A binder for this helix-turn-helix transcriptional regulator from Micromonospora faces a mixed surface. The site combines aliphatic side chains, which favor burial, with charged groups and exposed backbone, which need polar partners once water is displaced.

Target sequence: MRKNIAEHISSEVRAELARQRRPQRDIADVLGISVNQVSERIRGDVEWRVSELVAVADLLGVPLIQFLPAPATAEQVAAPAA

Starting minibinder, 89 residues: SPPEVTTERVTDFLLAVVTLIDAVRSGELSADEADEKLEEIAKEMGVNVNSPKFKELRSVMRRLFSKQAPDVTIRELYILAEEVLRESQ

Folding the sequences together gives this model.
Amino acid sequence: MRKNIAEHISSEVRAELARQRRPQRDIADVLGISVNQVSERIRGDVEWRVSELVAVADLLGVPLIQFLPAPATAEQVAAPAA
Amino acid sequence: SPPEVTTERVTDFLLAVVTLIDAVRSGELSADEADEKLEEIAKEMGVNVNSPKFKELRSVMRRLFSKQAPDVTIRELYILAEEVLRESQ
């Protein structure tokens, strides 16, 4: 489940950027890192620090909990997609 | 050996502590109120609040409530939550 949480977070951040039509550069600017370093986190090559996700949540105007699986969503993984 | 620490229990604990972060961010709770709630939630989940692992979690959470830049990842926070549950039951 630890892998599922990390992958879930990256997927939700990507989805929210797309929903708001915002580029990864907006995250890079807030975190003070390069766009490549943001891309590494979104791809799952580098894991998000909690403080980084808080800053992303503040940027996007959403609660941090939105990036994590809900208890019902965690149980829905009983039908693991190929 | 203690009862099984299931993925669902660890996720529930993680979600509860993250909800406290959001409550502080929104202004619903002060950092001190969130710290008190953390202890209450831990007790309800059967955590020994005097244990070294809970004290470690509490220290990390206090930094997060105060917007200080700790270097823990979400995965590390998940693992710490799991260790807290295992140490207690």
């Amino acid at each position: 489940m630890r892998k599922n949480i990390a992958e879930h977070i990256s997927s939700e951040v990507r989805a929210e950027l797309a929903r708001q039509r915002r580029p990864q550069r907006d995250i890079a600017d807030v975190l003070g890192i390069s766009v490549n370093q943001v891309s590494e986190r979104i791809r799952g090559d580098v894991e998000w620090r909690v403080s980084e996700l808080v800053a992303v949540a503040d940027l996007l105007g959403v609660p941090l909990i939105q990036f994590l699986p809900a208890p019902a969503t965690a149980e829905q993984v009983a039908a693991p997609a190929a | 050996s203690p009862p099984e620490v299931t993925t669902e229990r660890v996720t529930d604990f993680l979600l509860a502590v993250v909800t406290l972060i959001d409550a502080v961010r929104s202004g619903e709770l002060s950092a001190d109120e969130a710290d008190e709630k953390l202890e209450e939630i831990a007790k309800e989940m059967g955590v020994n609040v005097n244990s070294p692992k809970f004290k470690e979690l509490r220290s990390v959470m206090r930094r997060l409530f105060s917007k200080q830049a700790p270097d823990v990842t979400i995965r590390e926070l998940y693992i710490l939550a799991e260790e807290v549950l295992r140490e207690s039951q």

All structures and effects described here were computed from models of the interface, not measured. Each step mutated the binder and compared it with the reference, the best design up to that point.

## Step 1: I74N

In binder helix 4, I74 lay against target I5, I9, V50 and L53 and shared a backbone hydrogen bond with target W48. Asparagine had a negative predicted effect. It hydrogen-bonded to W48's backbone but packed only against target A6 and I9, suggesting that polar bonding could not replace the lost hydrophobic contact.

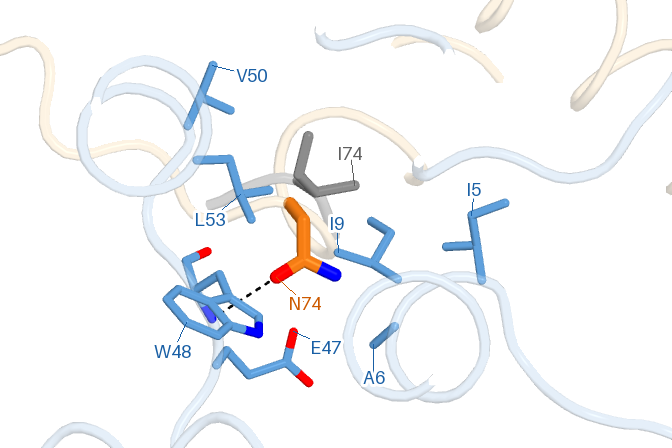
I74N near target I5, I9, V50 and L53, with the old side chain gray, the new one orange and target residues blue. Throughout, dashed lines are the polar contacts of just the one model drawn; the text goes by what most predictions agree on, which may be fewer bonds.

## Step 2: R25K

The binder's R25, in helix 1, formed a salt bridge with target D58 and a hydrogen bond to target V62's backbone. With lysine the predicted effect was neutral, and the reference stayed. K25 lost the backbone bond but kept the bridge and touched target V54, apparently an even exchange.

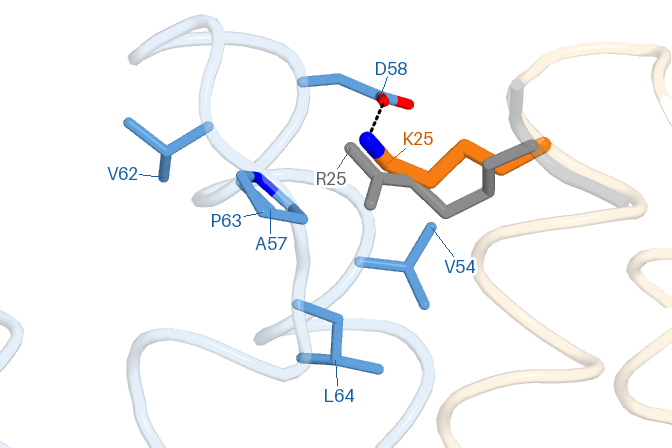
R25K beside target V54, D58 and V62.

## Step 3: D22F

Binder D22, also in helix 1, touched target P63 and L64 and hydrogen-bonded to the backbone of target L64 and I65. The predicted effect of phenylalanine was strongly negative. The ring only grazed target L64, and binder L15, V18 and I21 lost contacts. Its bulk probably disturbed the helix's seating while offering the backbone no partner.

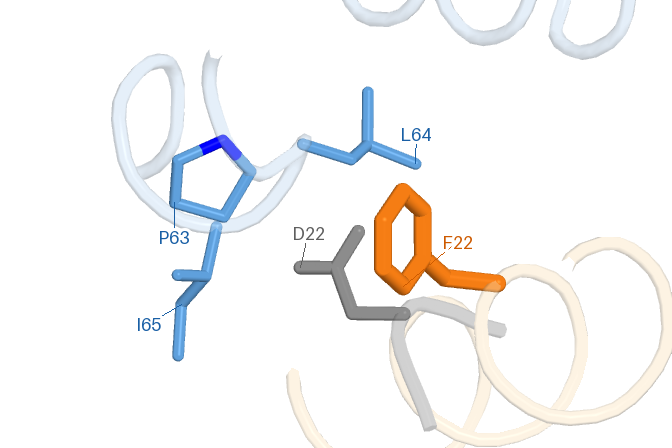
D22F beside target P63, L64 and I65.

## Step 4: V18W

V18 of binder helix 1 nestled against target L64, I65 and L68. Tryptophan produced a large negative predicted effect. It kept those partners, reached target V50 and L53, and hydrogen-bonded to target L64's backbone. These contacts do not explain the result, though crowding is possible.

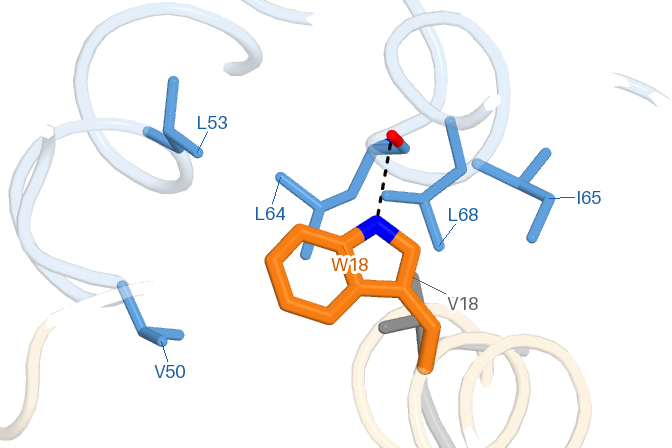
V18W among target V50, L53, L64, I65 and L68.

## Step 5: S30T and T73S

Both positions lay in binder loops, S30 without a stable target partner and T73 against target E47, W48 and R49. The pair was neutral in the prediction and was not retained. T30 remained unengaged, while S73 touched only E47, adding a hydrogen bond that may have offset the reduced packing.

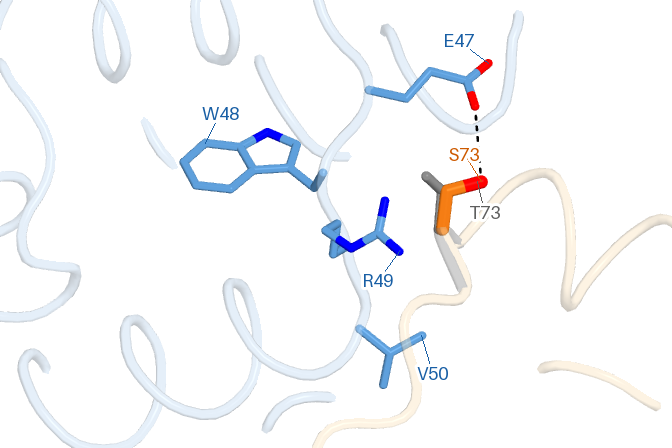
T73S near target E47, W48 and R49.

## Step 6: L15I and L64G

Binder L15, in helix 1, covered target I65 and L68 through P71, while binder L64, in helix 3, touched target V50. Together the mutations had a strongly negative predicted effect. I15 reached only I65 and L68, G64 lost V50, and the binder shifted. Lost packing or a helix loosened by glycine could be responsible.

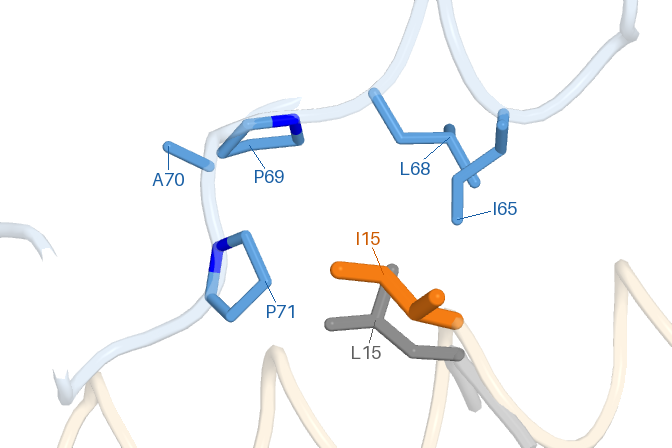
L15I beside target I65, L68, P69 and P71.

## Step 7: V72S and Y78A

The binder's loop residue V72 shared a backbone hydrogen bond with target V50, and its Y78, in helix 4, brushed target R2 and I5. The predicted effect was negative by a wide margin. The variant could not be placed reliably, leaving its contacts unknown. Either original side chain may have supported the binder's fold.

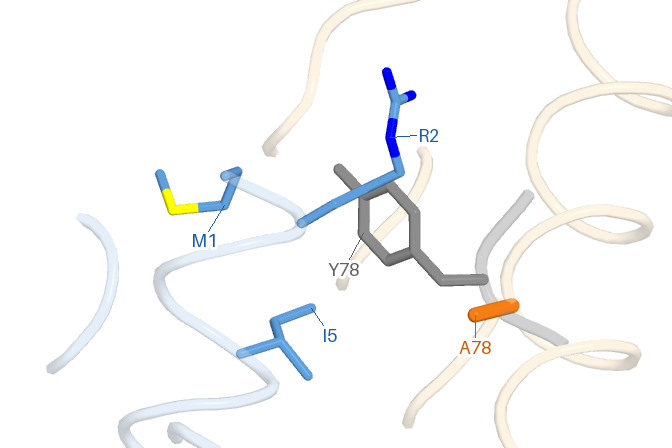
Y78A, overlaid on the reference's pose, near target M1, R2 and I5.

## Step 8: L64F

Phenylalanine replaced the binder's helix 3 leucine, which rested on target V50. There was essentially no predicted effect, so leucine stayed. F64 still met V50, suggesting room for a larger hydrophobic group. Binder D71 also traded its backbone hydrogen bond to target R49 for packing and a salt bridge.

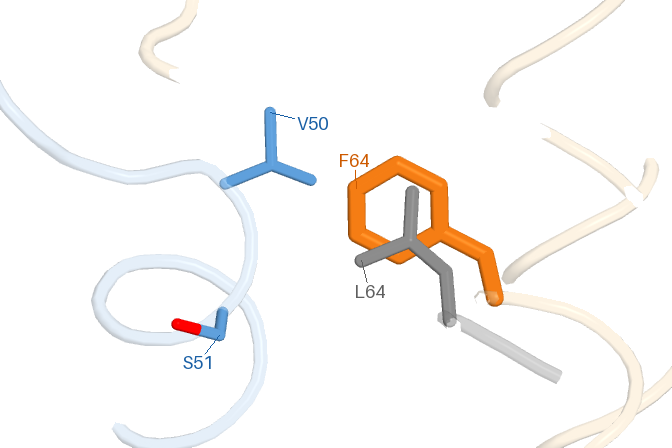
Binder mutation L64F near target V50 and S51.

## Step 9: Y78W

Binder Y78 had only slight contact with target R2 and I5. The predicted effect of tryptophan proved neutral, leaving the starting design as the reference. W78 packed against target I5 and A79, and other contacts appeared along the target's C-terminal tail. That stretch may be too flexible to contribute much.

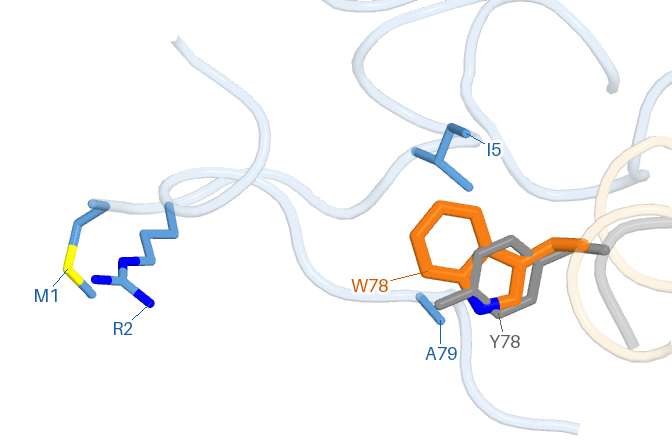
Y78W beside target R2, I5 and A79.

## Step 10: D12N and I74M

D12 in binder helix 1 skimmed target P71, while binder I74 occupied the patch formed by target I5, I9, V50 and L53. The predicted effect was positive, and both mutations entered the reference. N12 remained marginal. M74 gave up I5 but reached target L64 and L68, preserving the backbone bond to target W48. Methionine's longer, flexible chain plausibly fitted the patch better, although neither mutation was tested alone.

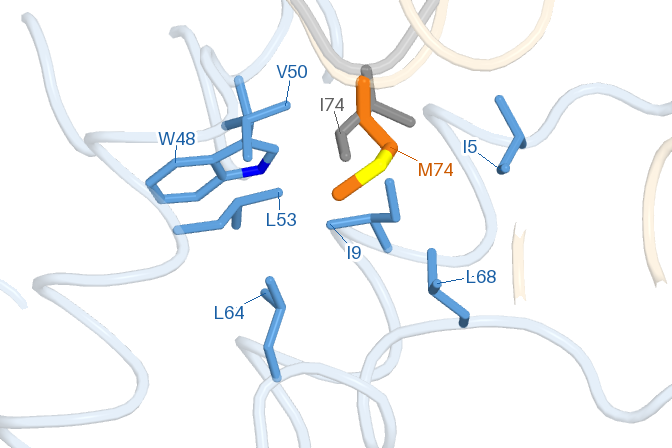
I74M among target I9, V50, L53, L64 and L68.

## Step 11: E8Q and R75Y

Binder E8, in helix 1, had no lasting target contact, whereas binder R75, in helix 4, formed a salt bridge with target E47. Changing both gave a neutral predicted effect, and neither was kept. Y75 retained only packing on E47, while Q8 hydrogen-bonded to target A72's backbone. The changes may have cancelled, or each mattered little.

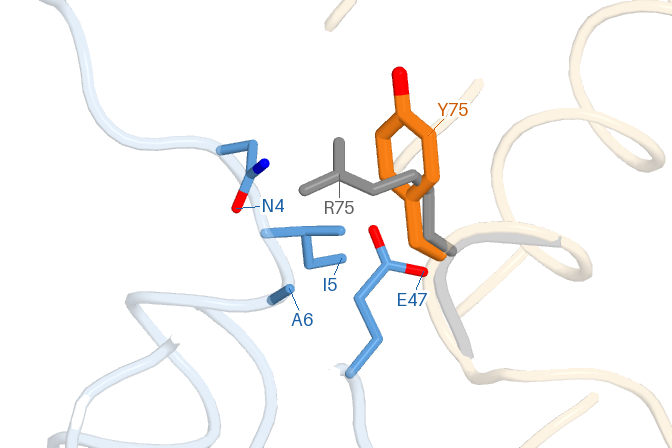
R75Y near target I5 and E47.

## Step 12: D22N and T73K

Binder D22 held the backbone of target L64 and I65. Binder T73 lay along target E47 through R49, now hydrogen-bonding to E47. The predicted effect was negligible, and the reference stood. N22 merely brushed target V54, K73 formed a salt bridge with E47, and the binder shifted. New packing by its T7, E8 and T11 may have compensated for losses further along helix 1.

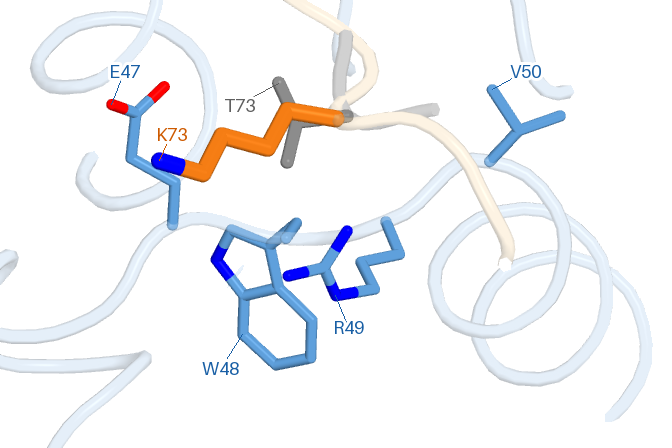
T73K beside target E47, W48 and R49.

## Step 13: Q68K

Q68 sat in a binder loop without a consistent target partner. Lysine was neutral in its predicted effect and was set aside. It found no partner either, probably leaving the added charge too distant to matter.

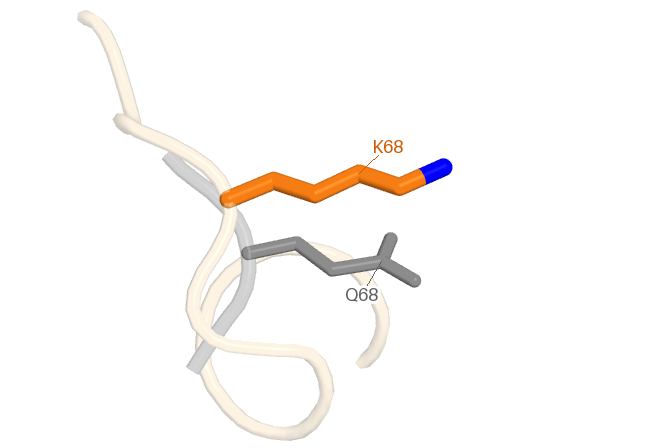
Q68K, with no target residue close enough to show.

## Step 14: T73Q

Binder T73, which contacted target E47, W48 and R49, became glutamine. The prediction showed no appreciable effect, so threonine remained. Q73 touched only E47, and the binder shifted with the same helix 1 gains and losses seen around positions 7 to 18 in step 12. That rearrangement evidently did not require mutating D22.

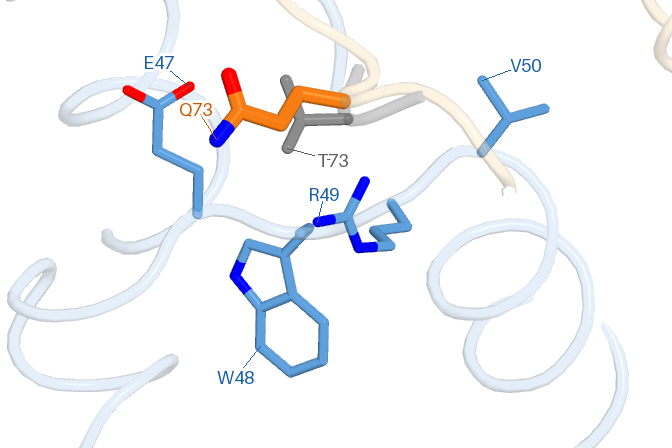
T73Q near target E47, W48 and R49.

## Step 15: E76D

E76, in binder helix 4, made no persistent contact with the target. Shortening it to aspartate had a positive predicted effect, and the mutation was carried forward. D76 also lacked target contacts, but binder D71 gained a salt bridge with target R49 while binder T73 lost its hydrogen bond to target E47. An indirect adjustment of the loop is plausible, though the contacts do not establish a cause.

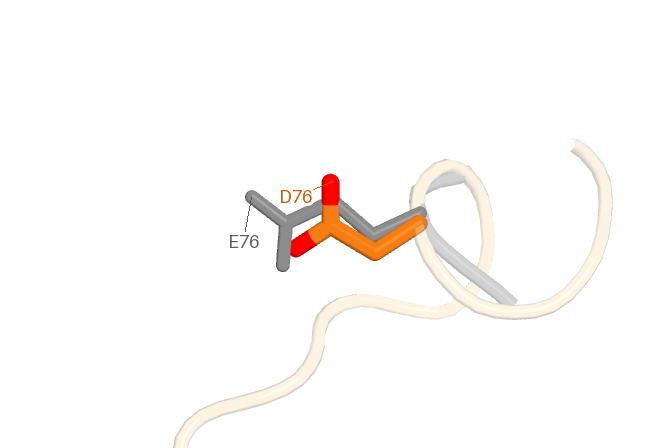
E76D, with no target residue near enough to draw.

## Step 16: V18W and R25M

Binder V18 faced target L64, I65 and L68. Binder R25 touched target V54 and A57 and bonded to target D58 and V62. The combined predicted effect was strongly negative. W18 contacted target V50, L64 and L68, M25 kept only V54, and binder I21 and D22 lost contacts. Tryptophan alone had been damaging in step 4, so the cost of removing arginine is unclear.

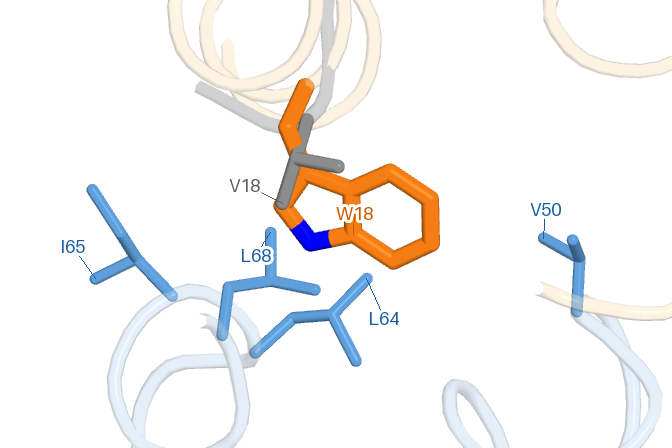
V18W among target V50, L64, I65 and L68.

## Step 17: L64P

Binder L64, resting against target V50, was changed to proline. A large negative predicted effect followed, and the mutation was rejected. P64 still touched V50, but binder I21, D22 and R25 each lost an interaction, despite some gains elsewhere. Proline lacks a backbone amide hydrogen and probably distorted helix 3.

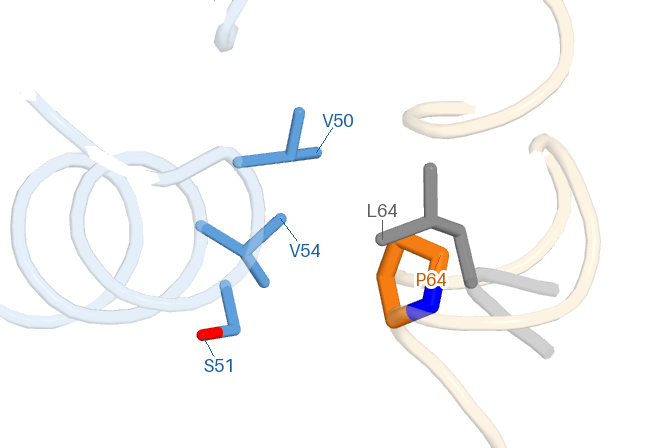
Binder mutation L64P near target V50, S51 and V54.

## The resulting design

The best design overall came from step 15 and carried D12N, I74M and E76D. It was predicted to improve on the start, with a confidently modelled interface.

Final sequence: SPPEVTTERVTNFLLAVVTLIDAVRSGELSADEADEKLEEIAKEMGVNVNSPKFKELRSVMRRLFSKQAPDVTMRDLYILAEEVLRESQ

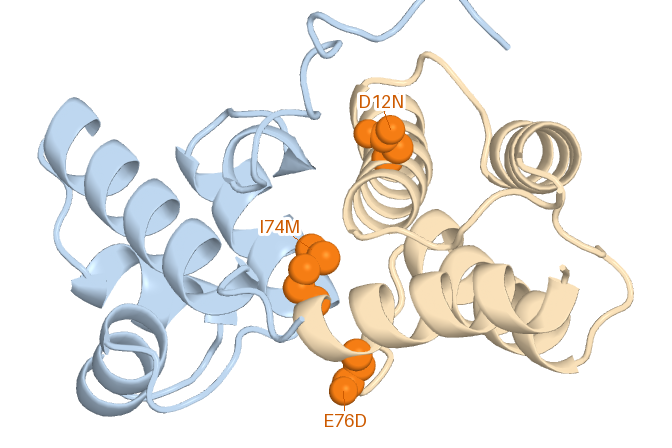
The final complex, with the target pale blue, the binder pale orange and the side chains of D12N, I74M and E76D as orange spheres.

The predictions favor well-fitted hydrophobic side chains at the center of this site. Binder L15, V18 and I21 cover the patch around target L64, I65 and L68, while binder L64 and L77 meet target V50. Position 74 suits a nonpolar chain against target I9, V50, L53 and L68, and methionine, introduced alongside N12, did best.

Around that center, the models favor polar partners: binder D22 for the backbone of target L64 and I65, arginine or lysine at binder 25 for target D58, and binder D71 for target R49. The backbones of binder 72 and 74 pair with target V50 and W48. Aspartate is preferred to glutamate at binder 76 despite making no steady contact, while position 73 accepts several polar residues.

The changes to avoid in the binder, according to the predictions, are tryptophan at 18, phenylalanine at 22, asparagine at 74 and proline at 64, along with the pairs L15I with L64G and V72S with Y78A. Extra contacts alone did not ensure better predicted binding.